# Fitting a minibinder to a bacterial YhcH/YjgK/YiaL family protein

The surface this binder covers is a patch of strands and neighbouring loops on a bacterial YhcH/YjgK/YiaL family protein. It offers leucine side chains, exposed backbone groups and several charged residues.

Target sequence: MIFGNVSNEFFDQQIAVLPAALQSAIRFLKENDLVAHEPGRFDIELGGVPMILQVLDLNTAPRETLRPEIHRKNIDVQFLAAGGPERAGYYNDDRTNQVDEDLLDTPRDILFYHNNPNAPEGTIELVPGTYAVYFPWDVHIPAVQTGASPAPIRKIVIKVPMSACAPAAEN

Starting binder, 79 residues: MPDVQFDEELYLYIYNEVGKEYIKRHPEKKESFEKFLQDNHGAELSSEDRRELLEAMFNPDLSVDDKVKVLEKIFGVKI

Backbone model:
Amino acid sequence: MIFGNVSNEFFDQQIAVLPAALQSAIRFLKENDLVAHEPGRFDIELGGVPMILQVLDLNTAPRETLRPEIHRKNIDVQFLAAGGPERAGYYNDDRTNQVDEDLLDTPRDILFYHNNPNAPEGTIELVPGTYAVYFPWDVHIPAVQTGASPAPIRKIVIKVPMSACAPAAEN
Amino acid sequence: MPDVQFDEELYLYIYNEVGKEYIKRHPEKKESFEKFLQDNHGAELSSEDRRELLEAMFNPDLSVDDKVKVLEKIFGVKI
């Protein structure tokens, strides 16, 4: 899992160490007015790589009401465009968690785990401009409420094919 | 049966496949439809309600108006 902010003075250095497809996705988040963008799911192409753009207006929710999730075919590049505050939980997928719903062999490319109170979960706090990169081995829990009340967020997700970033394609 | 959440993928499916056409037919409903989706993200659905929801959303014989009536029924709201 990797995170940063598109307004950070080290932005260019931070993304330069990433695979080209991830650099293209994160630069797209910086260079486009995604607050003005219509909600929905859009097929896009960045740096010659087909990707999926998701634009959502959500409310944050209590951590205990949200399911941990993974993807297999795609990397999630998630971005808080507006609103918040937002928290996200994450931990390494050791494949020992109980599966709630397995949709990995469907177009949804998602598996939901039951909550595991013993998981070594880390957290990040998101402000507008924060991006997070979740690889297929990163269990993640986005849109977590930080205060007593839900907060509205404009959330962006770019689905980047793992195959576009795999080192085996270089070898 | 444990509750199943109204997740982000279901949000995007409903907006793309139902909401866009509904808003096109009823432009005055844009704000109320989008607020419905925003307010109900993360809502718990019984397995029965989720099945009924998905069966209606994937039914090519239902109009978008009828699909919205199913949303109103399941979530107990008027859109």

All structures and changes in binding described here come from computation, not experiment. Each round alters the running best, initially the starting binder. Target residues are always labelled as such; all others are the binder's.

## Round 1: glutamine 5 to histidine, glutamate 9 to valine, lysine 30 to phenylalanine, glutamine 38 to asparagine

Q: Gln5 hydrogen-bonds to the backbone of target Thr65, Glu9 rests against target Arg108, and Gln38 hydrogen-bonds to target Leu58 and Asn59. Lys30 has no steady partner. If built, would this variant outbind the running best?

A: Probably not; it is predicted to fall far short. No reliable bound arrangement emerges, so contacts cannot identify the cause.

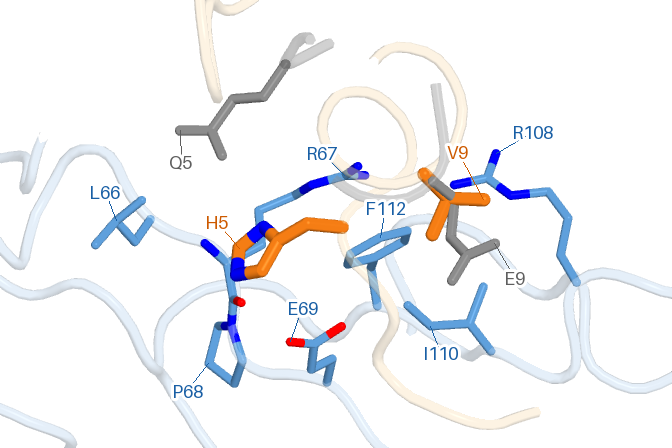
Valine 9 and histidine 5, overlaid on the earlier pose near target Leu66, Arg67 and Arg108, with old side chains gray, new ones orange and target residues blue. Here and below, any dashes link polar atoms that lie close in one sampled model; a bond that most other predictions lack is treated as absent in the text.

## Round 2: leucine 12 to methionine, glutamine 38 to phenylalanine

Q: Leu12, in the first helix, nestles against target Gly40, Gln54 and Leu56. Gln38, in the second, lies along target residues 57 to 59. Do these substitutions leave binding unchanged?

A: No, predicted binding drops sharply. The new contacts are uncertain, but either replacement may fit its site poorly.

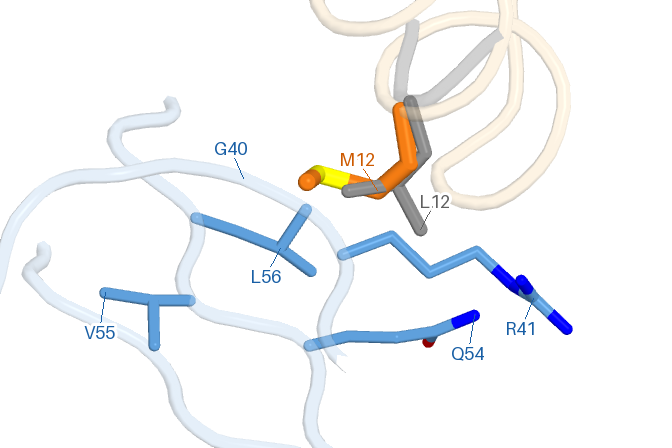
Leucine 12 to methionine, near target Gly40, Gln54 and Leu56.

## Round 3: glutamate 9 to glycine, glutamine 38 to arginine

Q: Glu9 touches target Arg108, and Gln38 hydrogen-bonds to target Asn59. True or false: this pair makes a weaker binder.

A: True, it is predicted to be much weaker, with no clear placement. Glycine may loosen the first helix, or arginine may crowd the target strand.

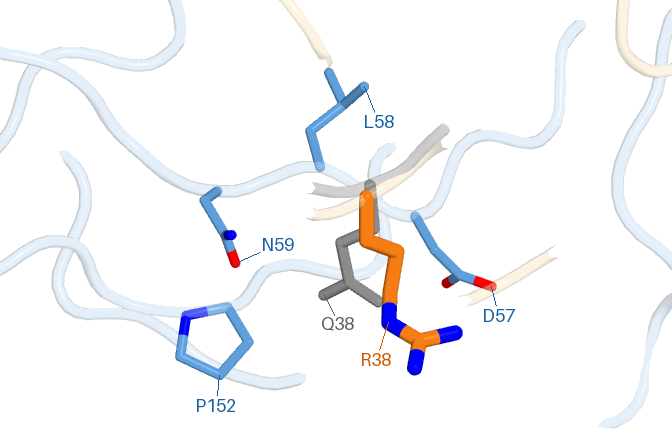
Glutamine 38 to arginine, overlaid on the earlier pose beside target Asp57, Leu58 and Asn59.

## Round 4: valine 4 to tryptophan, aspartate 7 to asparagine

Q: Val4, in a strand, grazes target Glu101. Asp7, in a loop, sits near that same acid and forms a salt bridge with target Arg108. Do these substitutions affect binding?

A: They seem to: modelled binding weakens greatly, and the placement is uncertain. Tryptophan's bulk or the missing negative charge could be responsible.

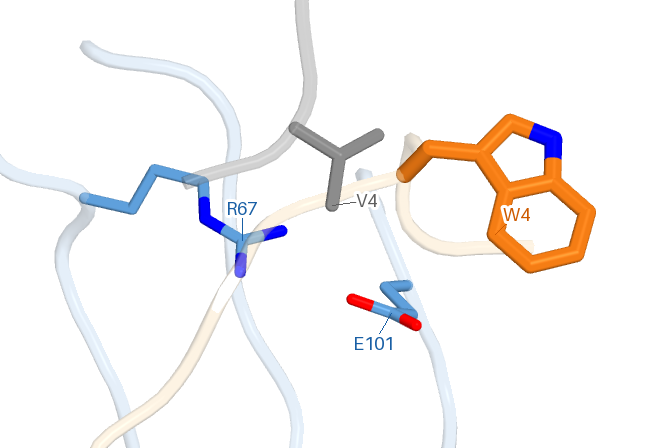
Valine 4 to tryptophan, overlaid on the earlier pose near target Arg67 and Glu101.

## Round 5: glutamate 9 to alanine, tyrosine 15 to methionine

Q: In the first helix, Glu9 leans on target Arg108 and Tyr15 on target Pro39. How would you describe this pair's impact on binding?

A: Negative, most likely: predicted binding falls, though less steeply than in earlier rounds. The new contacts are unresolved, but alanine probably cannot replace glutamate's reach and charge beside arginine.

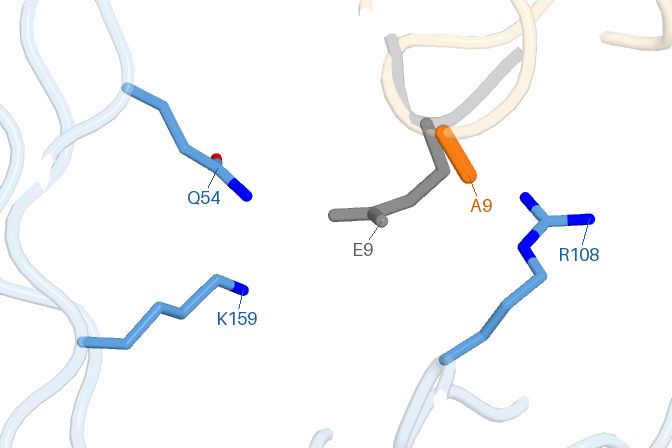
Glutamate 9 to alanine, overlaid on the earlier pose near target Arg108.

## Round 6: glutamate 8 to aspartate, tyrosine 11 to glycine, leucine 12 to glutamate, tyrosine 15 to phenylalanine

Q: Glu8, Tyr11 and Leu12 all cover target Leu56. Glu8 also pairs with target Lys155, while Tyr15 meets target Pro39. Would this variant, once made, beat the running best?

A: Probably not; it is expected to bind far less well and finds no convincing position. Removing a ring and adding charge over a greasy patch plausibly spoils the packing.

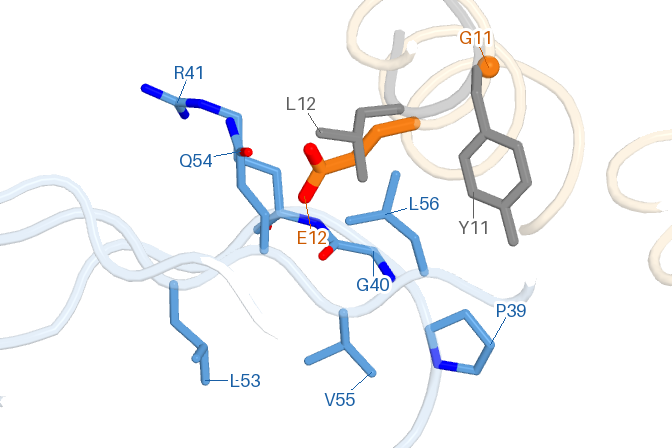
Glycine 11 and glutamate 12, overlaid on the earlier pose near target Gln54 and Leu56.

## Round 7: tyrosine 11 to arginine, leucine 12 to aspartate

Q: Tyr11 spans target Leu56 and Leu58 and hydrogen-bonds to the backbone of target Asp57. Leu12 also touches target Leu56. Does binding stay the same?

A: No, computed binding falls steeply, with no dependable complex. Charged groups are probably poor partners for these leucines, which cannot replace the water a charge gives up.

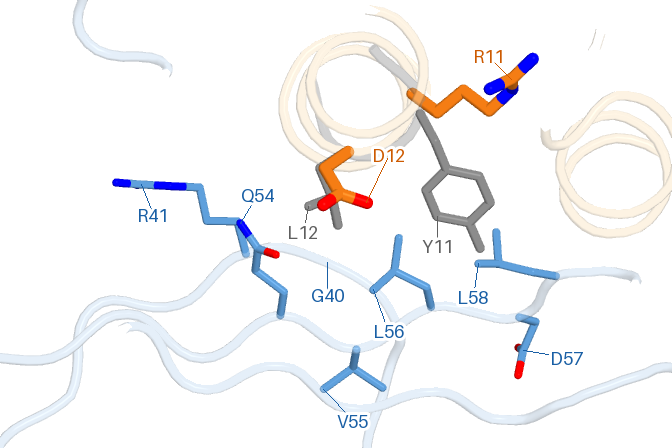
Arginine 11 and aspartate 12, overlaid on the earlier pose near target Leu56, Asp57 and Leu58.

## Round 8: histidine 41 to phenylalanine, leucine 62 to asparagine

Q: Both sit in loops, His41 against target Leu58 and Leu62 without a lasting target contact. True or false: these substitutions weaken binding.

A: False; predicted binding barely shifts. Phe41 still rests on target Leu58, suggesting that either ring serves. Asn62 finds no partner, and elsewhere Glu8 and Asn16 lose some packing. The pair is not kept.

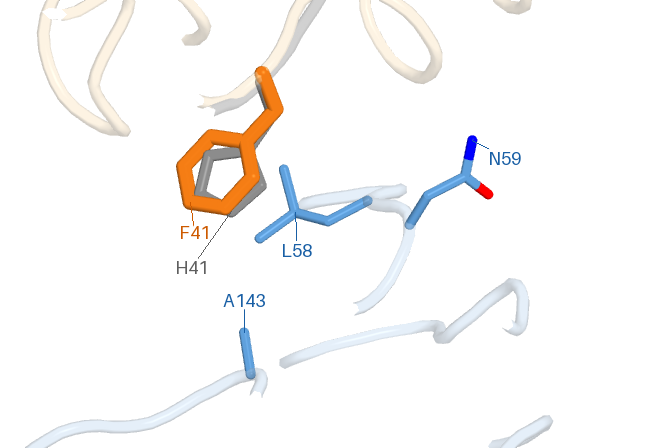
Histidine 41 to phenylalanine, near target Leu58, Asn59 and Ala143.

## Round 9: aspartate 7 to tryptophan, glutamates 8 and 9 to aspartate, arginine 50 to isoleucine

Q: Asp7, Glu8 and the third helix's Arg50 form salt bridges with target Arg108, Lys155 and Glu101, respectively. Glu9 also touches target Arg108. Is binding affected?

A: It seems so: predicted binding is far weaker, and the contacts are unclear. Two charges disappear and two side chains shorten, any of which could matter.

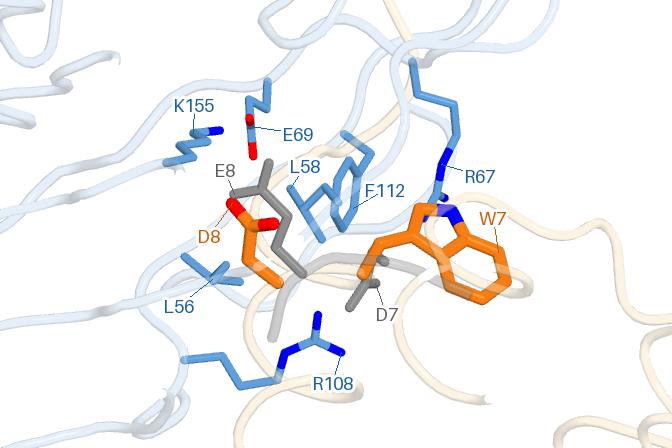
Tryptophan 7 and aspartate 8, overlaid on the earlier pose near target Arg108 and Lys155.

## Round 10: glutamine 5 to lysine, glutamate 8 to aspartate, glutamate 9 to leucine, asparagine 16 to leucine

Q: Gln5 and Asn16 hydrogen-bond to the backbone at target Thr65 and Arg41, while Glu8 and Glu9 meet target Lys155 and Arg108. What impact would you expect?

A: Strongly negative, by prediction, with no settled placement. Leucine's side chain cannot hydrogen-bond as Asn16 does, though that is only one possible cause.

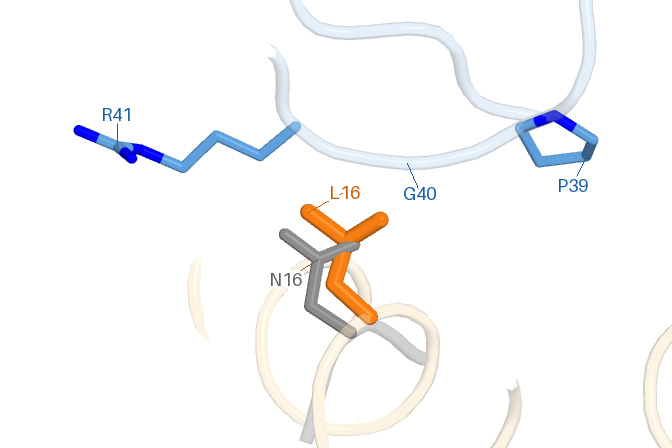
Asparagine 16 to leucine, overlaid on the earlier pose near target Gly40 and Arg41.

## Round 11: asparagine 16 to aspartate, aspartate 39 to asparagine

Q: Asn16 touches target Arg41 and bonds to its backbone. Asp39, in the second helix, hydrogen-bonds to target Asn59. If built, would this variant outbind the running best?

A: Most likely, yes: predicted binding improves, and both substitutions enter the running best. Each new residue keeps its hydrogen bond, while Gln38 trades its bond to target Leu58 for a backbone-to-backbone bond with target Asn59. Aspartate's charge may suit target Arg41, but neither substitution is tested alone.

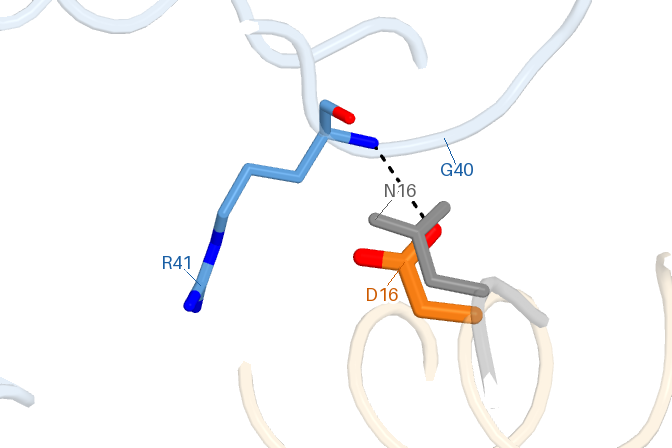
Asparagine 16 to aspartate, beside target Gly40 and Arg41.

## Round 12: glutamine 38 to arginine, histidine 41 to threonine

Q: Gln38 and His41 both touch target Leu58 and hydrogen-bond to target Asn59. Does replacing them leave binding unchanged?

A: No, modelled binding goes down a long way. The geometry is doubtful, but arginine may be too large here, and threonine may cover the leucine less well than a ring.

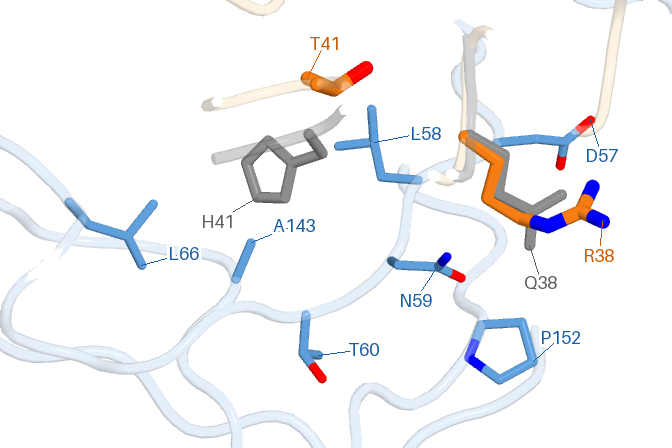
Glutamine 38 to arginine and histidine 41 to threonine, near target Leu58 and Asn59.

## Round 13: glutamine 5 to isoleucine, glutamate 8 to glutamine, leucine 12 to asparagine, glutamine 38 to arginine

Q: Gln5 bonds to the backbone of target Thr65 and Arg67, Glu8 pairs with target Lys155, Leu12 covers target Leu56, and Gln38 bonds to target Asn59. True or false: this set weakens binding.

A: True, and by a wide predicted margin, with no trustworthy placement. Polar asparagine in place of Leu12 is one plausible cause among four.

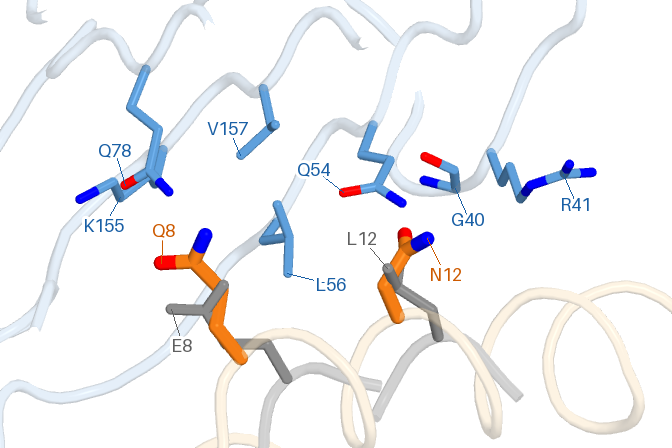
Glutamate 8 to glutamine and leucine 12 to asparagine, near target Leu56 and Lys155.

## Round 14: tyrosine 11 to lysine, glutamate 34 to arginine

Q: Tyr11 lies across target residues 56 to 58. Glu34, in the second helix, sits near the like charges of target Glu38 and Asp57. Does this pair affect binding?

A: It appears to: computed binding weakens severely, leaving the contacts undefined. Losing the tyrosine may outweigh any relief from charge repulsion.

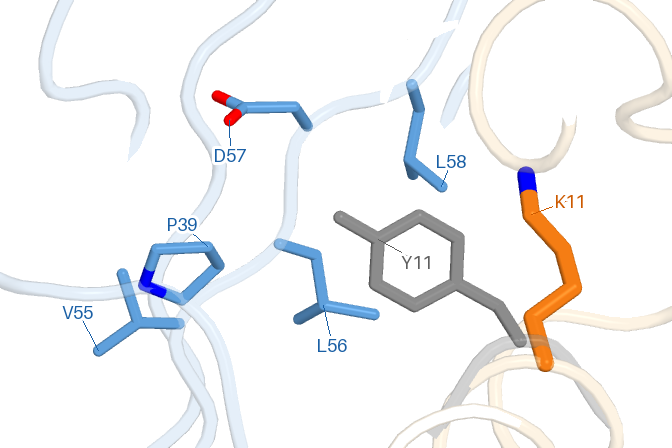
Tyrosine 11 to lysine, beside target Leu56, Asp57 and Leu58.

## Round 15: tyrosine 11 to phenylalanine, aspartate 16 to glutamate

Q: Tyr11 and Asp16 hydrogen-bond to the backbone at target Asp57 and Arg41, respectively. How would you describe the impact of these substitutions?

A: Probably negative: predicted binding declines, without a reliable placement. Phenylalanine lacks tyrosine's hydroxyl and glutamate is one carbon longer than aspartate, so either bond could suffer.

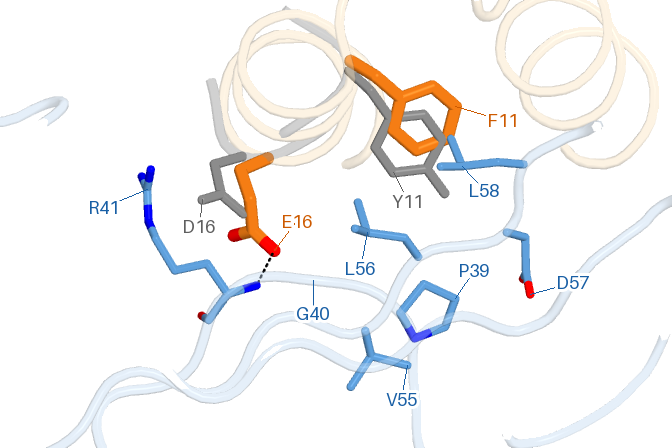
Tyrosine 11 to phenylalanine and aspartate 16 to glutamate, near target Asp57 and Arg41.

## Round 16: glutamine 5 to serine, glutamate 34 to tyrosine

Q: Gln5 contacts target residues 65 to 67, and Glu34 remains near target Glu38 and Asp57. Would this variant, if made, beat the running best?

A: Most likely, yes; it is predicted to bind better, and both substitutions carry forward. Ser5 keeps the bond to target Thr65. Tyr34 rests on target Pro39 and bonds to its backbone, while Tyr15 leaves that proline and Glu8 leaves target Leu56. Exchanging repulsion for ring packing may help, though serine could contribute too.

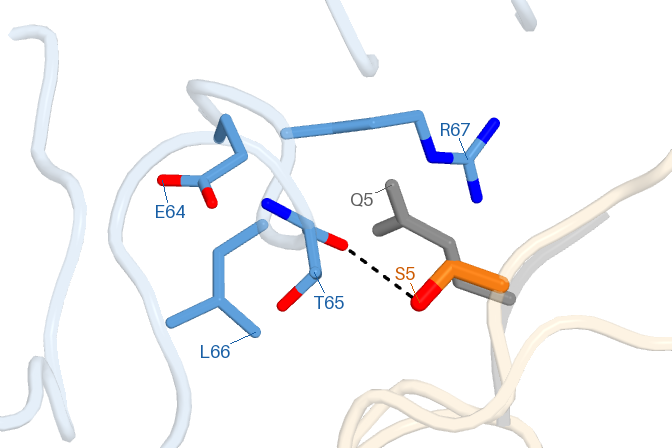
Glutamine 5 to serine, beside target Thr65, Leu66 and Arg67.

## Round 17: proline 2 to serine, glutamate 8 to methionine, tyrosine 15 to leucine, glutamine 38 to glycine

Q: Pro2 has no steady partner, Glu8 touches target Leu58 and pairs with target Lys155, Tyr15 meets target Gly40, and Gln38 lines target residues 57 to 59. Is binding left unchanged?

A: No, predicted binding goes up, and all four are kept. Met8 gives up the salt bridge but contacts target Leu56, Leu58, Pro142 and Lys155. Leu15 reaches target Pro39, Gly38 retains the backbone bond to target Asn59, and Ser2 stays unengaged. Tyr34 shifts its hydrogen bond to target Glu38. Broader nonpolar packing may explain the gain, but no substitution is isolated.

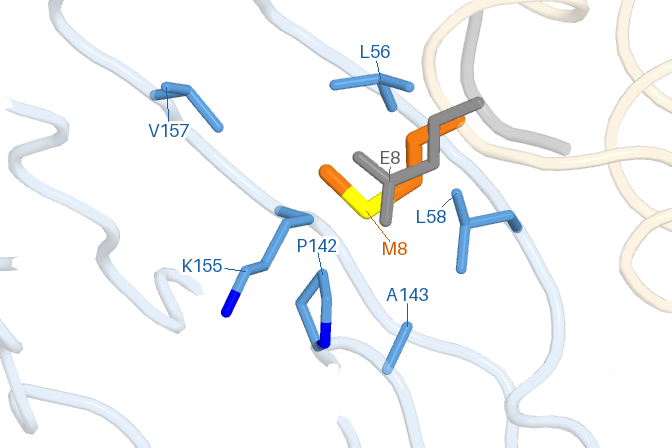
Glutamate 8 to methionine, among target Leu56, Leu58, Pro142 and Lys155.

## The resulting design

The overall best combines rounds 11, 16 and 17, and is predicted to bind far better than the start, with a confidently modelled interface.

Final sequence: MSDVSFDMELYLYILDEVGKEYIKRHPEKKESFYKFLGNNHGAELSSEDRRELLEAMFNPDLSVDDKVKVLEKIFGVKI

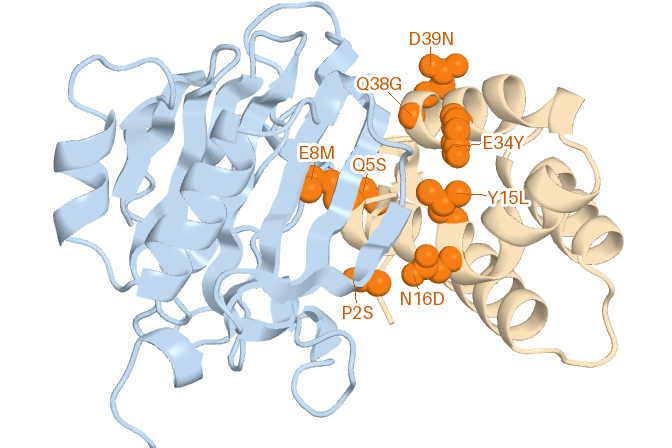
The whole final complex, with the target pale blue, the binder pale orange and substituted side chains as orange spheres.

## What this target wants from a binder

The predictions favor a largely nonpolar helix face, with Met8, Tyr11 and Leu12 around target Leu56, and Tyr11 also bonding to the target backbone. Leu15 and Tyr34 cover target Pro39, and a ring at position 41 covers target Leu58.

Around that core, they favor hydrogen bonds from Ser5 to target Thr65 and from Gly38 and Asn39 to target Asn59. Position 38 can manage with backbone alone. Complementary charges complete the rim: Asp7, Glu9 and Asp16 pair with target Arg67, Arg108 and Arg41, while Lys30 and Arg50 pair with target Glu38 and Glu101.

They disfavor replacing Tyr11, putting polar residues at 12, shortening 8 to aspartate, removing Glu9, and placing arginine or phenylalanine at 38. Because every round combines substitutions, each of these preferences remains an inference.